# An antibody against a helical surface of a UPF0033 protein

The binder, an antibody Fv, covers a mostly helical surface and an adjoining loop of a UPF0033 domain-containing protein from Gammaproteobacteria. All structures and binding effects here are computed, not measured, and may be mistaken.

Target sequence: MDDEMVETARVIDALGLVCPEPVMMLHAEIRKTPAGGLVRLLATDPSAQRDVASFCRFLNHELLETHEGDDRFEFVIRKAMA

Starting design: VH: EVQLQESGPSLVKPSQTLSLTCSVTGDSITGSFLSWIRKFPGNKLEYMGYIFFTGSTYYHPSLKSRISITRDTSKNQYYLQLNSVTTEDTATYYCARDFLEYWGQGTSVTVSS VL: DIVLTQSPATLSVTPGDSVSLSCRASQSVGSDLHWYQQKSHESPRLLIKYASELESGIPSRFSGSGSGTDFTLSINSVETEDFGMYFCQQDYSNNWTFGGGTKLEIK

In silico complex, binder last:
């Protein structure tokens, strides 16, 4: 996966929002994303880690990266091909 | 085809709890989410909240203290509970699936003494 | 909350007329604006999604346009079955909101 592709992927700003708002915003954005496309999600709620993992598992999307920083989480998701 | 049908009492007394059921046929509810919406006299629509397929809920801030949305995947049903109702809760209540593509027929609820 | 203001509140027309209904958002919603029709004694029906995408099964006389804060639903040559209420709805924010509606009625 190209770092430049991740940097240009659409970013969902869910900082400060709580479960299930971050994963709902992800769901809404994935709906508008072409198959195989990338989306980045920024969140502060620790529940986002579990919610994003469940979301990707249920809908067969690919959770490519999870970054846990000091004050936030960042997720990189690829929409399922089919 | 997916169908949704609301059911419950048509008359509820003030201070009581309004309980409604949304029954879904034609597809499993396991991988979807459901919203409750109501239409007041005068045609104003109000979004009430949803339950996501993980089981987590979101409620409109104005209702957060009184509302509960739940589901039973084995019965393929969703539920709305609205506590401490007043006459201002008189409305037609709808369930709607996912991004509001499928709506139930609606059920009219009057809150009156 | 994002306020959606629909105008006019009522639009009286004769079948065959072409009309436009306005929805204005209090802040940008991008293209996350959808249009619903509700006839008497029926549930709302999705017509247009994402400002301009015609929902499957909806007649081509319906169309949508706009982005950001200013949106339009157009009906080319209104038919008698088109009379009823029209609502815009945004899902840009998690507090989804509806416009106040436009009533399309026979003149």

Numbering is sequential along each chain. Each step mutates the parent, the best design so far.

## Step 1: heavy-chain Ile29Gly/Phe33Leu

Q: Would this variant be predicted to lose grip on the target?

A: No, its modelled grip stays about the same, and the parent stands. Position 29 in CDR-H1 has no steady contact either way. Leu33 keeps target Met24 but loses His27, which heavy-chain Ser32 now hydrogen-bonds, perhaps compensating.

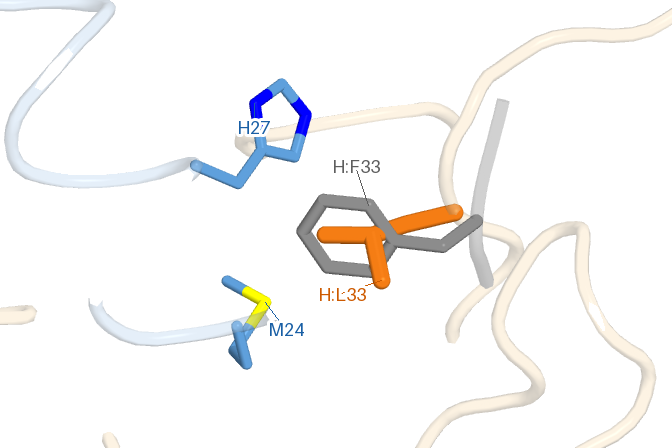
Heavy-chain Phe33Leu beside target Met24 and His27, with the old side chain gray, the new orange and target residues blue. Only one of the repeated predictions is pictured each time, with dashes for its possible hydrogen bonds; the text goes by what most predictions agree on, which may be fewer bonds.

## Step 2: heavy-chain Thr30Ser/Phe33Leu

Q: Which is predicted to bind more tightly, this variant or the parent?

A: The parent, by far. The variant has no reliable docked structure. Thr30 had no steady contact and Leu33 was tolerated in step 1, so the contacts leave this unexplained.

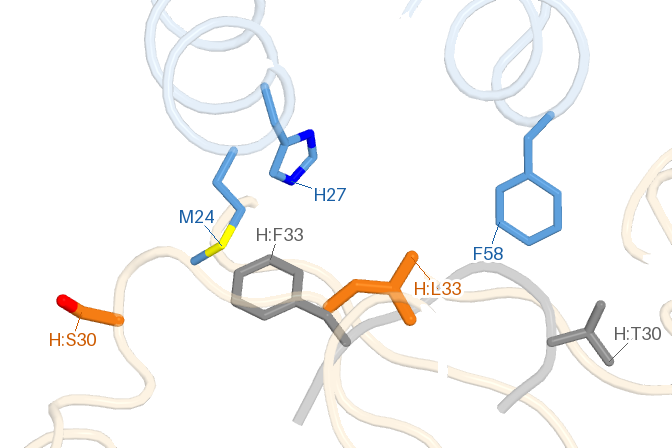
Heavy-chain Thr30Ser/Phe33Leu with target Met24, His27 and Phe58.

## Step 3: heavy-chain Phe52Ser/Phe53Tyr

Q: Could these mutations weaken the predicted interaction?

A: Yes, severely, and the variant cannot be placed with confidence. In CDR-H2, Phe52 covered target Val23, Met24 and His27, while Phe53 met Phe55, Phe58 and Leu59. Removing one ring and adding a hydroxyl to the other plausibly spoils this largely hydrophobic fit.

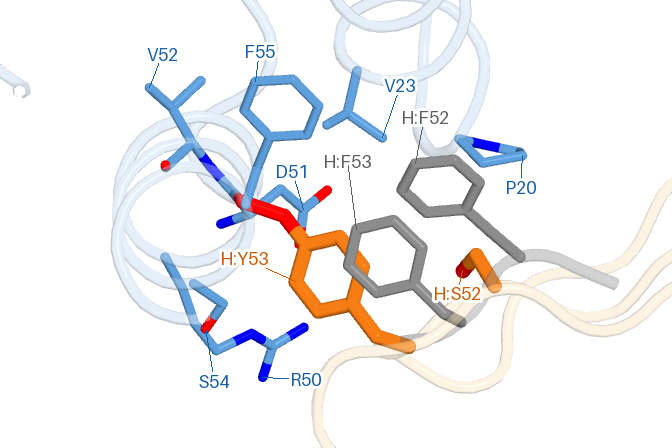
Heavy-chain Phe52Ser/Phe53Tyr near target Val23, Ser54 and Phe55.

## Step 4: heavy-chain Phe52Tyr / light-chain Gly30Asp

Q: Is this pair expected to harm binding?

A: No, it is predicted to help, and both mutations carry forward. Tyr52 retains the ring's contacts with target Val23, Met24 and His27 and adds a hydrogen bond to His27. That is a plausible cause, though not an isolated one. Light-chain position 30 has no steady contact before or after.

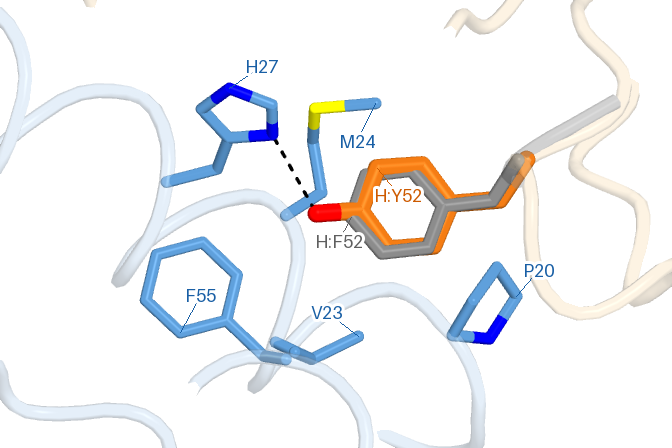
Heavy-chain Phe52Tyr with target Val23, Met24 and His27.

## Step 5: heavy-chain Ser56Gly/Phe99Trp

Q: Does this variant lose or gain predicted affinity?

A: It gains, becoming the parent. In CDR-H3, Trp99 spreads a larger ring over the same target residues: Met24, His27, Ala28 and Arg31. Gly56 only grazes the target loop, and heavy-chain Tyr52 takes up Ser56's contact with Pro20. Better packing may outweigh the lost salt bridge from heavy-chain Glu101 to target Arg31.

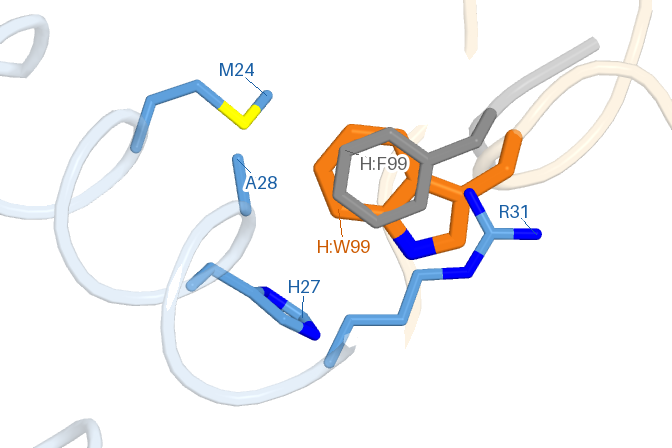
Heavy-chain Phe99Trp with target Met24, His27, Ala28 and Arg31.

## Step 6: heavy-chain Gly56Ala / light-chain Asp32Gln

Q: Would this variant's modelled grip loosen?

A: Yes, greatly. Ala56 rests against target Pro20, while Gln32 in CDR-L1 reduces the salt bridge with target Lys32 to a hydrogen bond. Lost charge pairing or lost glycine flexibility could be responsible.

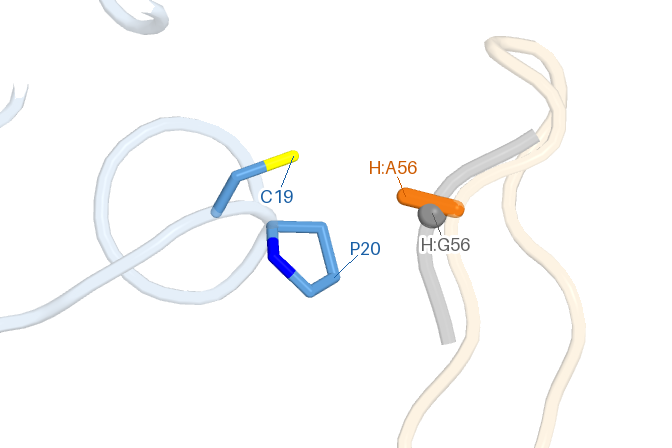
Heavy-chain Gly56Ala beside target Cys19 and Pro20.

## Step 7: heavy-chain Gly31Ser/Tyr50Lys

Q: Between this variant and the parent, which has the tighter computed binding?

A: The parent does. Ser31 makes fuller contact with target Phe58, but Lys50 keeps only Met24 of the tyrosine's Pro20 and Met24 contacts. Heavy-chain Phe33 and Trp99 also lose Met24 as other residues move in. A charged chain probably suits this nonpolar patch less than a ring.

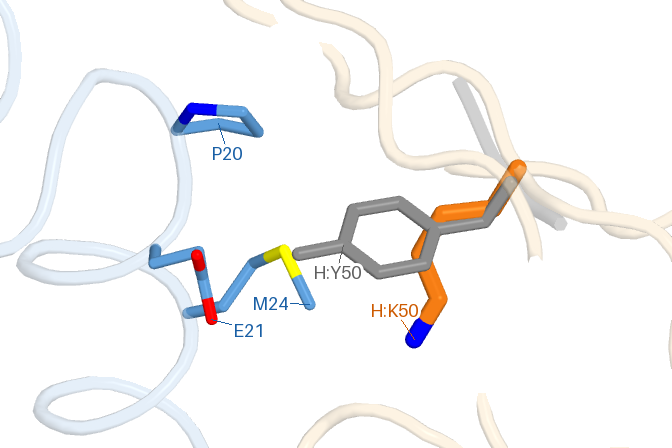
Heavy-chain Tyr50Lys with target Pro20, Glu21 and Met24.

## Step 8: heavy-chain Gly56Tyr/Tyr58Met

Q: Could these mutations weaken the modelled interaction?

A: Yes, sharply. Tyr56 presses on target Cys19 and Pro20 and hydrogen-bonds to Arg50, while Met58 keeps the contact with Glu21. The added contacts do not explain the drop; bulk at 56 may strain CDR-H2, or the ring at 58 may be missed.

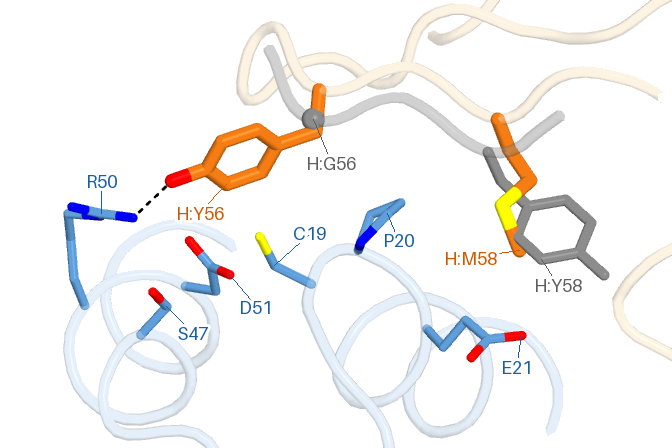
Heavy-chain Gly56Tyr/Tyr58Met near target Cys19, Pro20, Glu21 and Arg50.

## Step 9: heavy-chain Thr54Ala/Gly56Pro

Q: Is this pair likely to harm predicted binding?

A: Yes, badly, and no trustworthy complex emerges. Thr54 only brushed target Asp51 and Ser54, and Gly56 was similarly peripheral. Proline's rigid backbone may therefore matter more than any lost contact.

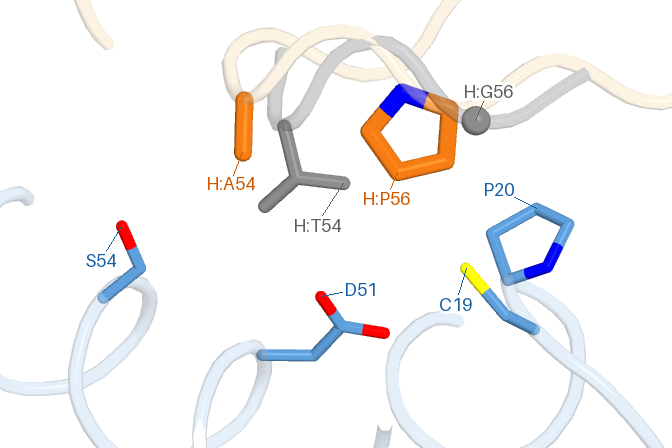
Heavy-chain Thr54Ala/Gly56Pro near target Cys19, Pro20, Asp51 and Ser54.

## Step 10: heavy-chain Thr54Tyr/Gly56Arg

Q: Does computed affinity rise or fall?

A: It falls steeply. Both larger side chains reach target Asp51, Tyr54 through a hydrogen bond and Arg56 through a salt bridge. However, Arg56 lies near the like-charged target Arg50, and heavy-chain Tyr52 loses Pro20. Repulsion and crowding may outweigh the new bonds.

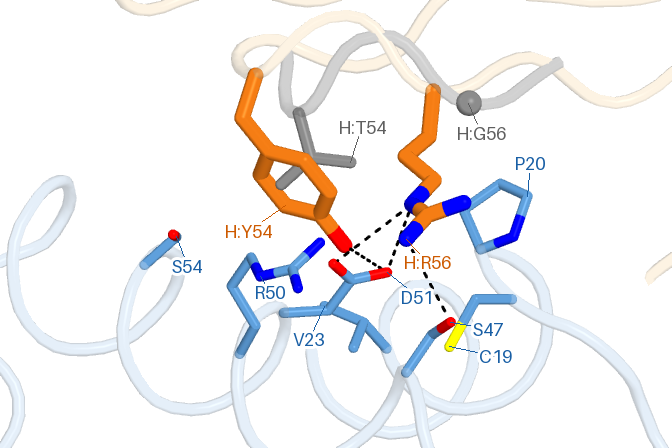
Heavy-chain Thr54Tyr/Gly56Arg near target Pro20, Arg50, Asp51 and Ser54.

## Step 11: heavy-chain Trp99Asp / light-chain Tyr50Trp

Q: Would this variant be expected to lose its hold?

A: Yes, its predicted hold is far weaker and its placement uncertain. Aspartate is too small and polar to replace Trp99 along the target helix. In CDR-L2, tryptophan lacks the hydroxyl of Tyr50, which hydrogen-bonded to target Arg31. Either change could contribute.

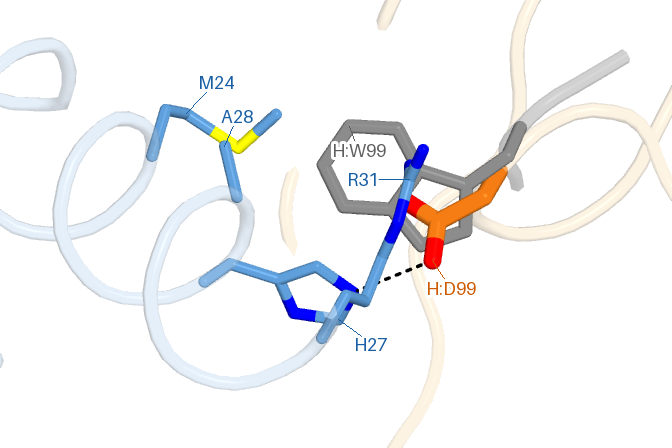
Heavy-chain Trp99Asp with target Met24, His27, Ala28 and Arg31.

## Step 12: heavy-chain Trp99Tyr / light-chain Asp32Glu

Q: Which should bind more tightly in the model, variant or parent?

A: The parent, by a wide margin. Tyr99 keeps target His27 and Arg31 and hydrogen-bonds to Ala28's backbone, but no longer packs against Met24 or Ala28. Glu32 preserves the salt bridge to target Lys32, which suggests lost nonpolar coverage as the cause, though glutamate's extra length could also matter.

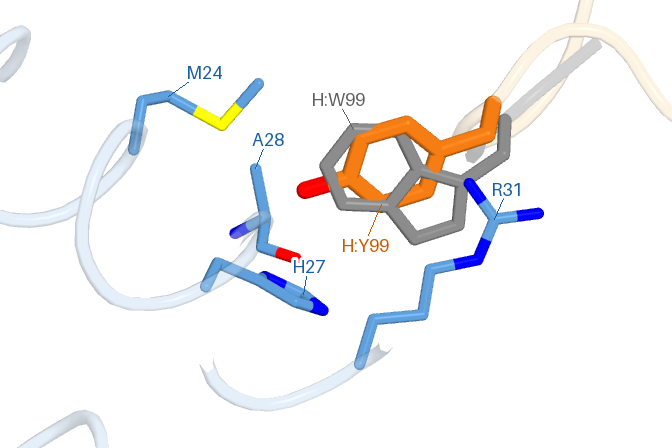
Heavy-chain Trp99Tyr with target Met24, His27, Ala28 and Arg31.

## Step 13: heavy-chain Phe53Tyr / light-chain Tyr50Asp

Q: Might these mutations weaken the computed interaction?

A: Yes, greatly. Tyr53 keeps target Phe58 but trades Phe55 for the polar Ser54. Light-chain Asp50 forms a salt bridge with target Arg31, yet surrenders the ring's packing against Arg31 and Lys32. Charge pairing apparently cannot make up for these losses.

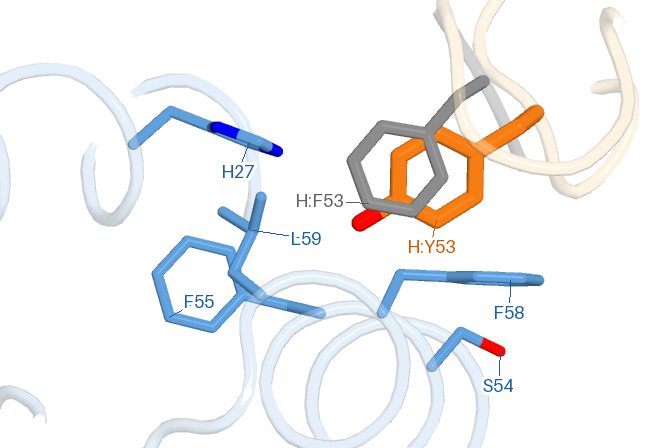
Heavy-chain Phe53Tyr with target Ser54, Phe55 and Phe58.

## Step 14: heavy-chain Gly31Thr/Phe53Met

Q: Are these mutations predicted to harm binding?

A: No, they look beneficial in the model, and both are kept. Thr31 lies against target Phe58, which glycine scarcely reached. Met53 keeps Phe58 but lets go of Phe55. Threonine and flexible methionine may fit the Phe58 ring better together; their separate effects are unknown.

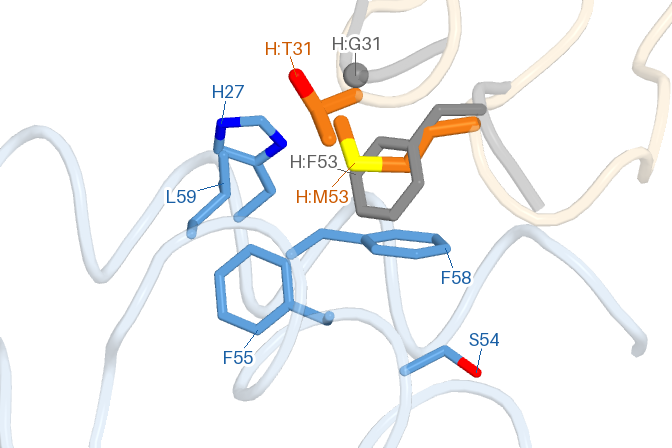
Heavy-chain Gly31Thr/Phe53Met near target Phe55, Phe58 and Leu59.

## Step 15: heavy-chain Phe33Pro/Met53Ile

Q: Is predicted affinity lost or gained?

A: It is lost. Ile53 broadens contact to target Phe55, Phe58 and Leu59, but Pro33 keeps Met24 without His27, and light-chain Tyr50 stops packing against Arg31. Leu33 also lost His27 in step 1 without a net penalty, so proline's backbone constraint or isoleucine's branching may be involved.

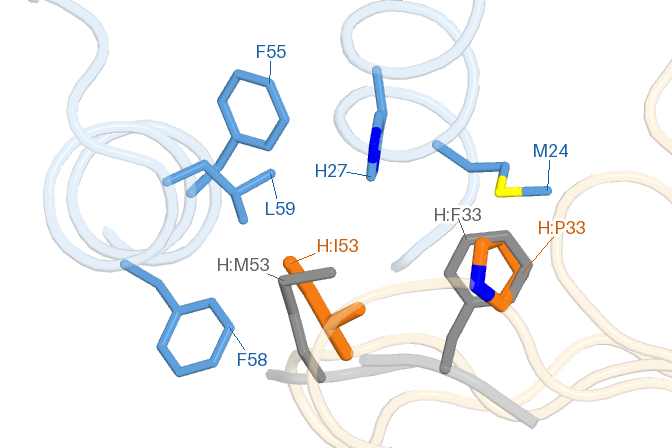
Heavy-chain Phe33Pro/Met53Ile with target Met24, His27, Phe55, Phe58 and Leu59.

## Step 16: heavy-chain Thr54Ser / light-chain Asp91Glu

Q: Would this variant's predicted grip loosen?

A: Yes, drastically. Ser54 remains at the fringe of the interface, and Glu91 in CDR-L3 preserves the salt bridge with target Arg31. Heavy-chain Phe33 loses target His27, but the contacts hardly explain so large a drop.

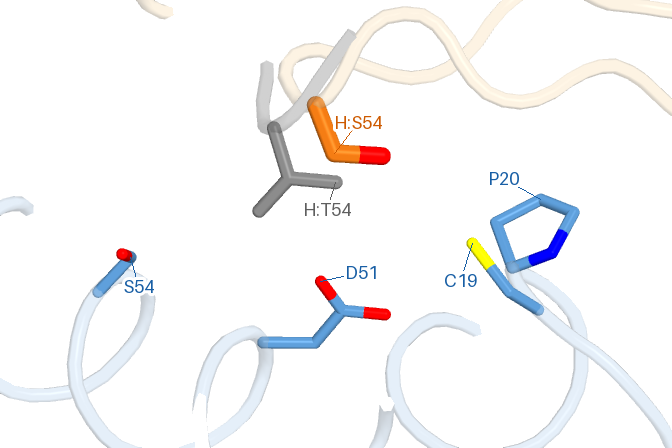
Heavy-chain Thr54Ser near target Pro20, Asp51 and Ser54.

## The resulting design

The best design comes from step 14 and is predicted to bind far better than the start, with a confidently modelled interface. It carries heavy-chain Gly31Thr/Phe52Tyr/Phe53Met/Ser56Gly/Phe99Trp and light-chain Gly30Asp.

Its sequence: VH: EVQLQESGPSLVKPSQTLSLTCSVTGDSITTSFLSWIRKFPGNKLEYMGYIYMTGGTYYHPSLKSRISITRDTSKNQYYLQLNSVTTEDTATYYCARDWLEYWGQGTSVTVSS VL: DIVLTQSPATLSVTPGDSVSLSCRASQSVDSDLHWYQQKSHESPRLLIKYASELESGIPSRFSGSGSGTDFTLSINSVETEDFGMYFCQQDYSNNWTFGGGTKLEIK

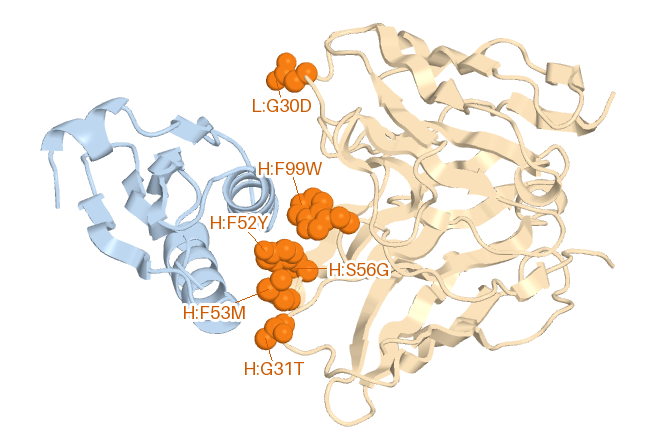
The whole final complex, with the target pale blue, the binder pale orange and side chains differing from the start as orange spheres.

## What this target wants

The predictions favor aromatic coverage of target Pro20, Val23, Met24, His27 and Ala28, supplied by heavy-chain Phe33, Tyr50, Tyr52 and Trp99, with Tyr52 also hydrogen-bonding to His27. At target Phe58 they favor heavy-chain Thr31 together with the flexible, nonpolar Met53.

At the charged edge, they favor light-chain Asp32 against target Lys32, Asp91 against Arg31, and Tyr50 lying across both. Heavy-chain Tyr58 and light-chain Asn94 meet target Glu21.

They disfavor enlarging heavy-chain Gly56, replacing Thr54, putting tyrosine at heavy-chain 53, exchanging interface rings for charged side chains, and lengthening the light-chain aspartates at 32 and 91. Every mutation came with a partner, so these preferences are inferences, but extra contacts alone do not ensure better predicted binding.